A protein surface built from β-strands poses two chemical problems for a binder. Its exposed backbone groups need hydrogen-bond partners once water is pushed aside, and its side chains form a patchwork of greasy and charged groups that must be matched at the same time. The site on S-protein homolog 23 from Arabidopsis thaliana was of this kind, with aromatic and aliphatic residues on its strands and several acidic residues in nearby loops.

The target sequence was: AGIRIGNELKNKKLLWMRCYSKDDVIGPLIIPIGGHRFNYFGTNIFATTRFMCTLRQGPNYRHHQNFTAFKLYSASDDGGVWDWRAREDGIYLKIKAERGVN

The 72-residue minibinder started as: LVDYDKVPYIFIFSWQNTKPPIILSKKEQKKVKKEVRKMLRKAGVSKREIKIMILLLNEAFENGSYRIESYN

Computed backbone of the complex, before any changes:
């Protein structure tokens, strides 16, 4: 299981990140211009793993968001990697479309 | 819009402290969720992924960070 956070902000803005769960804290850390942070973690045996993340835009770090960045739904759910992008207008999540017709 | 060379990303949350929060009534929230489910099914998104998107939409509604321009 994991969280990927990419910094796609314009105007050379750095991205501050801190993620946390019941048991773990990742960061705080700075994601460089055009960079990303990939965080792998194990899931607990009760399938209750949930990470919240706070992201802040540099240089004054005034613009921010706090959100559910990862959540398991069942014991059989490996969760995959939730891939987020921080952009000028907001925070985007990668959609995993199934191959298919209509 | 699906790009086979790039997996699409969907807008979920606006940034706080940029614009005033947008607070939707429960009725408006249900309408948005219904339209999002319809769109995602048409795009071939799995039931599991749709459930995740709805959970995140509810979170955006609660903190006023939902924006209509999510799909531009």
């Amino acid at each position: 299981a994991g969280i990927r956070i990419g910094n796609e902000l314009k105007n050379k803005k750095l991205l501050w990140m801190r993620c946390y769960s019941k048991d773990d804290v990742i960061g705080p850390l700075i994601i460089p211009i055009g960079g990303h942070r990939f965080n792998y973690f194990g899931t607990n045996i009760f399938a209750t793993t949930r990470f919240m993340c706070t992201l802040r835009q540099g240089p004054n770090y005034r613009h921010h968001q706090n959100f559910t960045a990862f959540k398991l739904y069942s014991a059989s759910d490996d969760g995959g990697v939730w891939d987020w992008r921080a952009r000028e207008d907001g925070i985007y999540l990668k959609i995993k479309a199934e191959r298919g017709v209509n | 819009l699906v790009d086979y060379d790039k997996v699409p990303y969907i807008f979920i949350f606006s940034w706080q402290n940029t614009k005033p929060p947008i607070i939707l009534s429960k009725k408006e929230q249900k309408k948005v969720k219904k339209e999002v489910r319809k769109m995602l099914r048409k795009a071939g998104v799995s039931k599991r992924e749709i459930k995740i998107m709805i959970l995140l939409l509810n979170e955006a509604f609660e903190n006023g960070s939902y924006r209509i321009e999510s799909y531009n």

Each round compared a variant with the parent sequence, meaning the best design up to that point. All structures and outcomes here were computed, and none was measured in the lab.

## Round 1: Two prolines

Y9P+F11P replaced two aromatic binder residues. Y9, in a loop, had hydrogen-bonded to target D83 and R85 and lain against target Y92, L93 and K94. F11, on the first strand, had touched target D89, G90 and Y92.

Judged against the parent sequence, the variant's predicted hold was neither firmer nor looser, and it was set aside. Both prolines touched target Y92, and P9 also reached target R87 and K94. Their rigidity may have offset the lost hydrogen bonds.

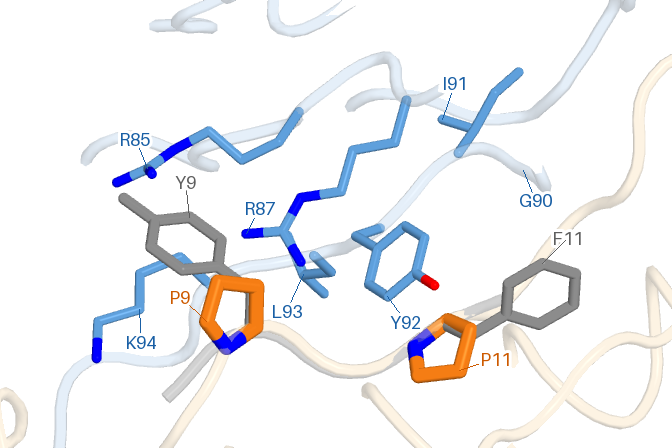
Y9P+F11P is shown near target R85, Y92 and K94, with old side chains in gray, new ones in orange and target residues in blue. Each close-up shows one of several predicted models, with close polar atoms joined by dashes; the text follows the consensus of the predictions, so the two can differ.

## Round 2: Either side of the first strand

Y9A+S14T cut back the same tyrosine and added a methyl group to binder S14, whose backbone had bonded to target Q65.

The pair seemed to leave predicted affinity higher, and the variant became the parent sequence. A9 touched only target Y92, while T14 kept the backbone bond. The contacts did not explain the gain, and neither substitution could be credited alone.

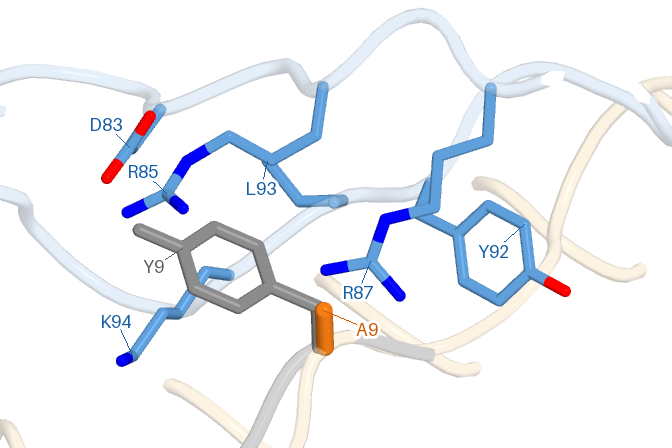
Y9A is shown beside target D83, R85 and Y92.

## Round 3: Tyrosine and lysine

A9Y+R48K changed binder A9, which had rested on target Y92, and R48 in the second helix, which had formed a salt bridge with target D77.

Given these substitutions, the variant was expected to fall short of the parent sequence in binding, though with some doubt, and it was not kept. Y9 regained its bonds to target D83 and R85, and K48 preserved the salt bridge, so the contacts offered no clear reason.

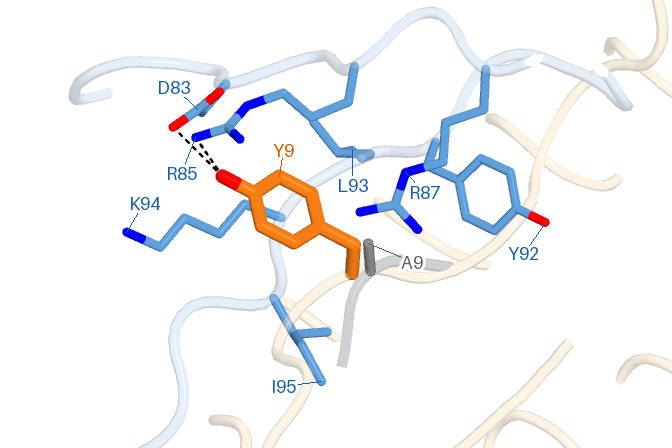
A9Y is shown with target D83, R85, Y92 and K94.

## Round 4: The amino terminus

L1D put an acid in place of the binder's first residue, a leucine that had leaned on target R99.

Under L1D, modelled binding was worse, so the leucine stayed. D1 found no lasting partner. Binder D3 paired with target R4 but also approached the like-charged target D83, and the second helix lost contacts with target Y73 and L93. The extra charge may have rearranged the terminal loop unfavorably.

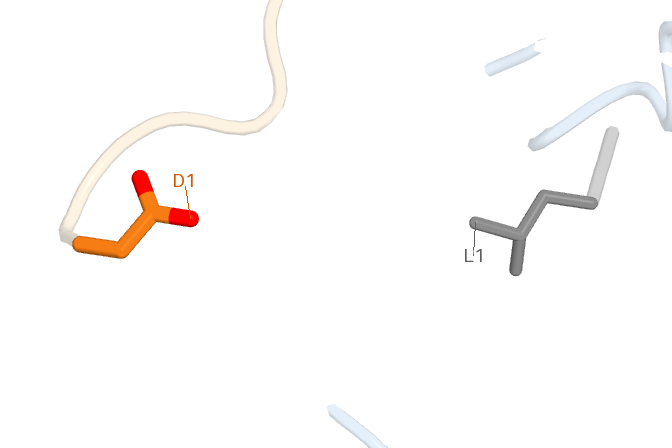
L1D is shown with the old binder laid onto the new pose and no target residue near enough to draw.

## Round 5: Charges in the loops

Y4E+I23K altered two binder loop residues. Y4 had hydrogen-bonded to target D83 and lain along target K94 and K96, while I23 had made no consistent contact.

The predicted effect was weaker binding, and the parent sequence stood. E4 kept a backbone bond to target K94 and still touched K96, but the bond to target D83 disappeared. Losing the phenol ring was a plausible cause, although I23K could also have contributed.

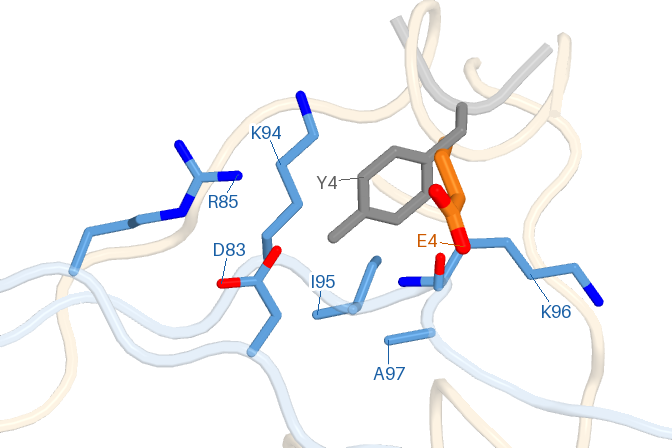
Y4E is shown near target D83, K94 and K96.

## Round 6: Redistributing aromatic rings

A9F+W15L+I50Y changed three binder positions. A9 had touched target Y92, and I50 had no regular partner. W15 had nestled among target L55, Q57, H63, H64, A86, G90 and I91, hydrogen-bonding to the backbone of target R87.

Compared with the parent sequence, the variant's computed hold was far looser, and it was dropped. It could not be placed reliably on the target, so no new contacts could be read. W15L was the natural suspect, since leucine lacks both the breadth and the NH donor of an indole ring, but it was not tested alone.

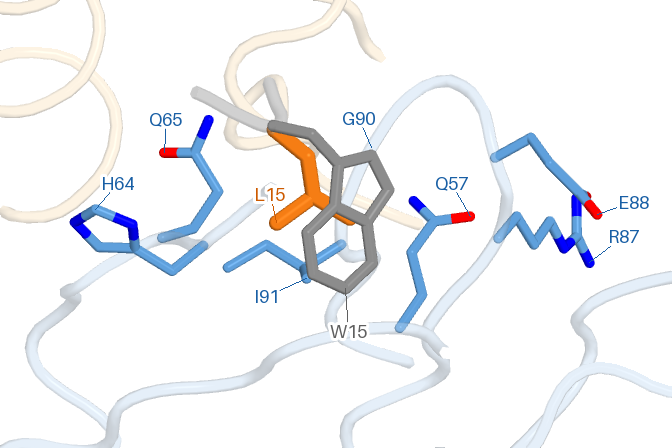
W15L is shown with target Q57, H64, R87 and I91.

## Round 7: Strand, loop and helix

F11P+T14S+M53Y came next. Binder F11 had touched target G90 and Y92, T14 had bonded through its backbone to target Q65, and M53 had rested on target L93 and I95.

It appeared that these substitutions raised predicted affinity, and all three were carried forward. P11 stayed against target Y92 and S14 kept its backbone bond. Y53 retained methionine's greasy contacts and added a hydrogen bond to the backbone of target I95. That dual role may have suited the partly exposed strand, though its share of the gain was not isolated.

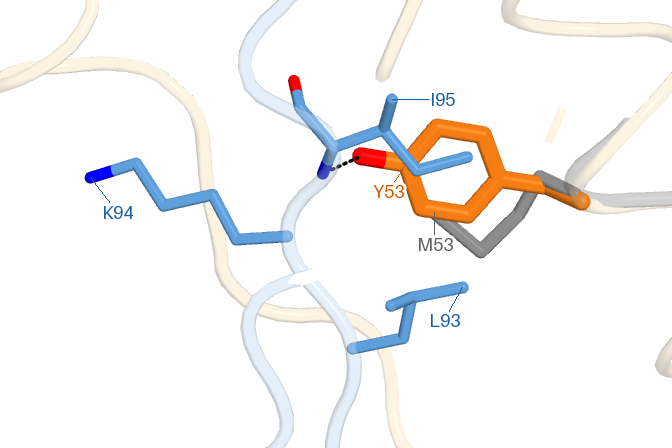
M53Y is shown against target L93, K94 and I95.

## Round 8: Methionines and a leucine

P8M+W15L+E49M replaced the binder's pocket tryptophan along with P8, which had grazed target L93, and E49, which had brushed target I95 and A97.

With these substitutions, the variant was expected to fall far short of the parent sequence in binding, and it was discarded. Of the pocket residues, L15 reached only target I91. M8 gained a backbone bond to target I95 and M49 made little contact, while the binder shifted and lost bonds to target K94 and Q65. A second large loss involving W15L suggested that the tryptophan anchored the complex.

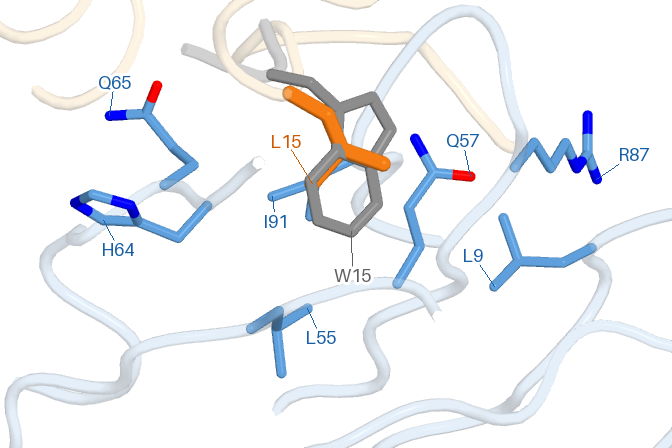
W15L is shown among target L55, Q57, H64 and I91.

## Round 9: Position 9 alone

A9Y was now the only substitution, replacing a binder alanine that had touched just target Y92.

Under A9Y, computed binding was better, and tyrosine rejoined the parent sequence. It bonded to target D83 and R85 and covered target Y92, L93 and K94. Those same contacts had brought no apparent advantage in rounds 2 and 3, so their value probably depended on the rest of the binder, which now differed at positions 11, 14 and 53.

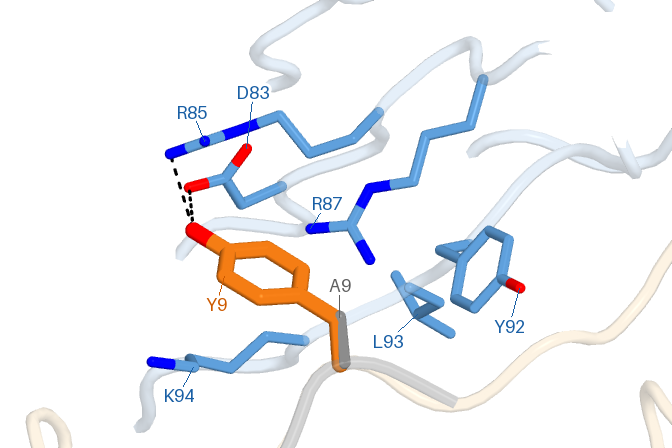
A9Y is shown beside target D83, R85, Y92 and L93.

## Round 10: Two arginines

R48K+R67A removed two binder arginines. R48 had bonded to target S74 while sitting near the like-charged target R99. R67 had formed a salt bridge with target D89 and touched target G90.

Binding was predicted to become neither stronger nor weaker, leaving the parent sequence in place. K48 paired with target D77, while A67 only skimmed its old partners. One salt bridge may have replaced the other, or both may have been worth little in water.

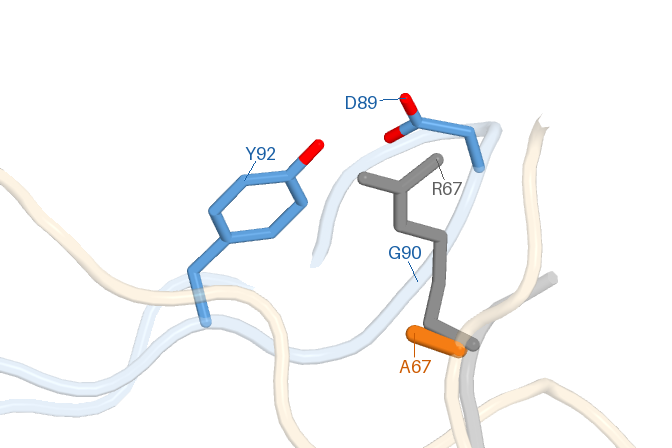
R67A is shown near target D89, G90 and Y92.

## Round 11: Moving a helix charge

N17G+E49F+L55D changed one loop and two helix positions. Binder N17 had scarcely met target R62 and H63, E49 had touched target A97 and bonded to its backbone, and binder L55 had lain against target Y73.

Set against the parent sequence, the variant's predicted hold was slightly firmer, and all three were kept. F49 settled on target I95 and A97, D55 hydrogen-bonded to target Y73, and G17 remained peripheral. A ring on a nonpolar patch and an acceptor beside a tyrosine could each have helped.

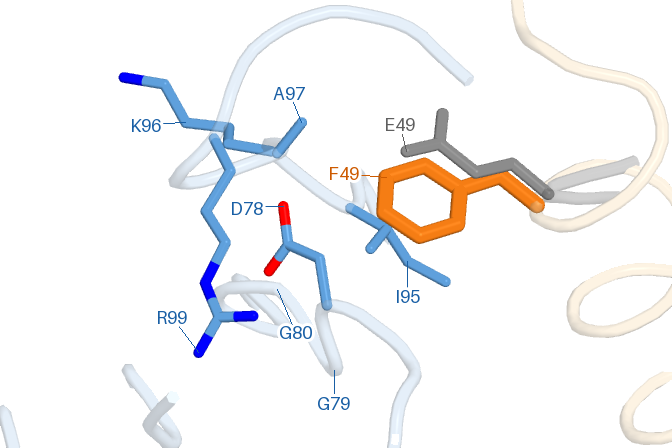
E49F is shown with target I95, K96 and A97.

## Round 12: Terminal loop and second helix

Y4D+R48K+F49Y followed. Binder Y4 had rested on target K96 and A97, R48 had touched target D77 and bonded to the backbone of target D78, and F49 had covered target I95 and A97.

The trio seemed to leave modelled affinity about where it was, and it was not adopted. D4 kept the backbone bond to target K94, K48 paired with target D77, and Y49 bonded to target D78 while still touching I95. New polar contacts may have balanced lost packing.

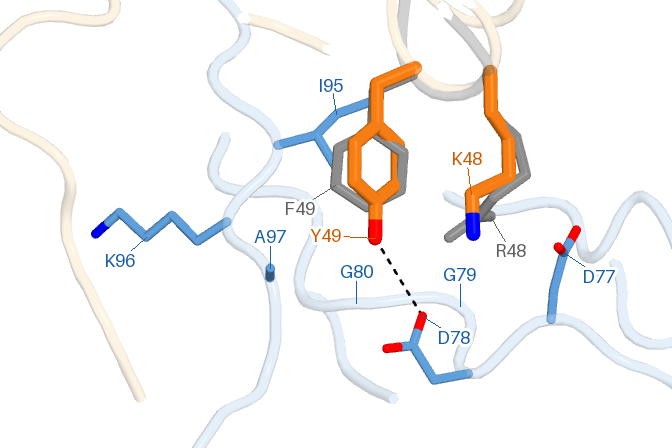
F49Y and R48K are shown near target D77, D78 and I95.

## Round 13: Branched side chains and a hydroxyl

P8I+F49Y+D55V again changed binder F49, together with P8, in light contact with target L93 and K94, and D55, the partner of target Y73.

Given this combination, the variant was expected to bind less well than the parent sequence, and it was rejected. I8 gained a backbone bond to target I95, but binder Y4 and V7 lost theirs to target K94. Y49 moved to target D77 and K96, and V55 hardly reached target Y73. Because F49Y had been tolerated in round 12, the other substitutions or the combination seemed likelier causes.

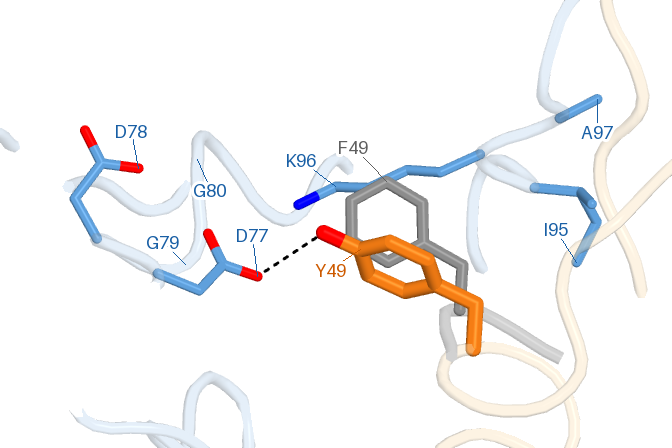
F49Y is shown with target D77, I95 and K96.

## Round 14: Alanine, lysine and tyrosine

S14A+R48K+F49Y revisited binder R48, beside target D77 and D78, and F49, on target I95 and A97. It also trimmed S14, whose backbone had bonded to target Q65.

The predicted effect was essentially unchanged binding, and the parent sequence was retained. A14 kept the backbone bond, which needs no side-chain hydroxyl. Y49 added a bond to target D78, and K48 paired with target D77 but sat near target R99, so attraction and repulsion may have cancelled.

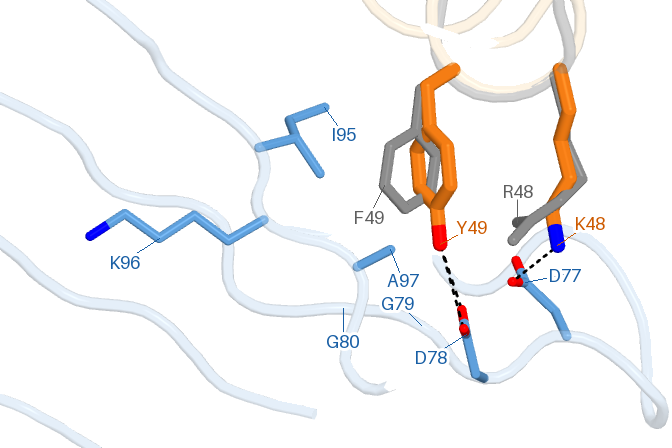
F49Y and R48K are shown beside target D77, D78, I95 and A97.

## What the target wanted

The best design was the round 11 variant, predicted to bind far better than the start. Its net substitutions were F11P+N17G+E49F+M53Y+L55D.

Its sequence was: LVDYDKVPYIPIFSWQGTKPPIILSKKEQKKVKKEVRKMLRKAGVSKRFIKIYIDLLNEAFENGSYRIESYN

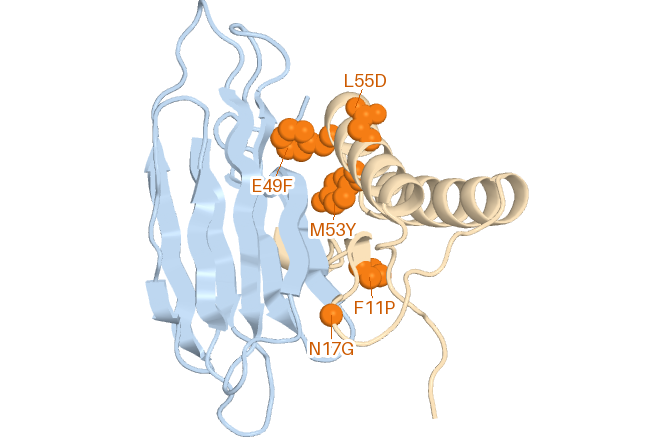
The final complex is shown with the target in pale blue, the binder in pale orange and side chains that differ from the start as orange spheres.

The predictions favored a binder that paired its backbone with the target's strands, with I10, I12 and F13 bonding to target L93 and I91. They favored tryptophan at binder position 15, filling the pocket beside target H64 and I91. On the second helix, the best design placed aromatic residues at 49 and 53 around target I95, aliphatic I52 and L56 on target W82 and W84, and acids at 55 and 59 against target Y73 and T68. These roles were read from the models, since none of these positions was varied alone.

Tyrosine at binder position 9, bonding to target D83 and R85, was favored once P11, S14 and Y53 were present. Position 14 accepted several small residues, and lysine at 48 never accompanied a gain. The predictions argued against aspartate at position 1 and, less directly, against glutamate at 4 or replacing P8, which twice coincided with lost bonds to target K94. Above all, they argued against shrinking W15 to leucine, the substitution shared by both large losses in predicted binding.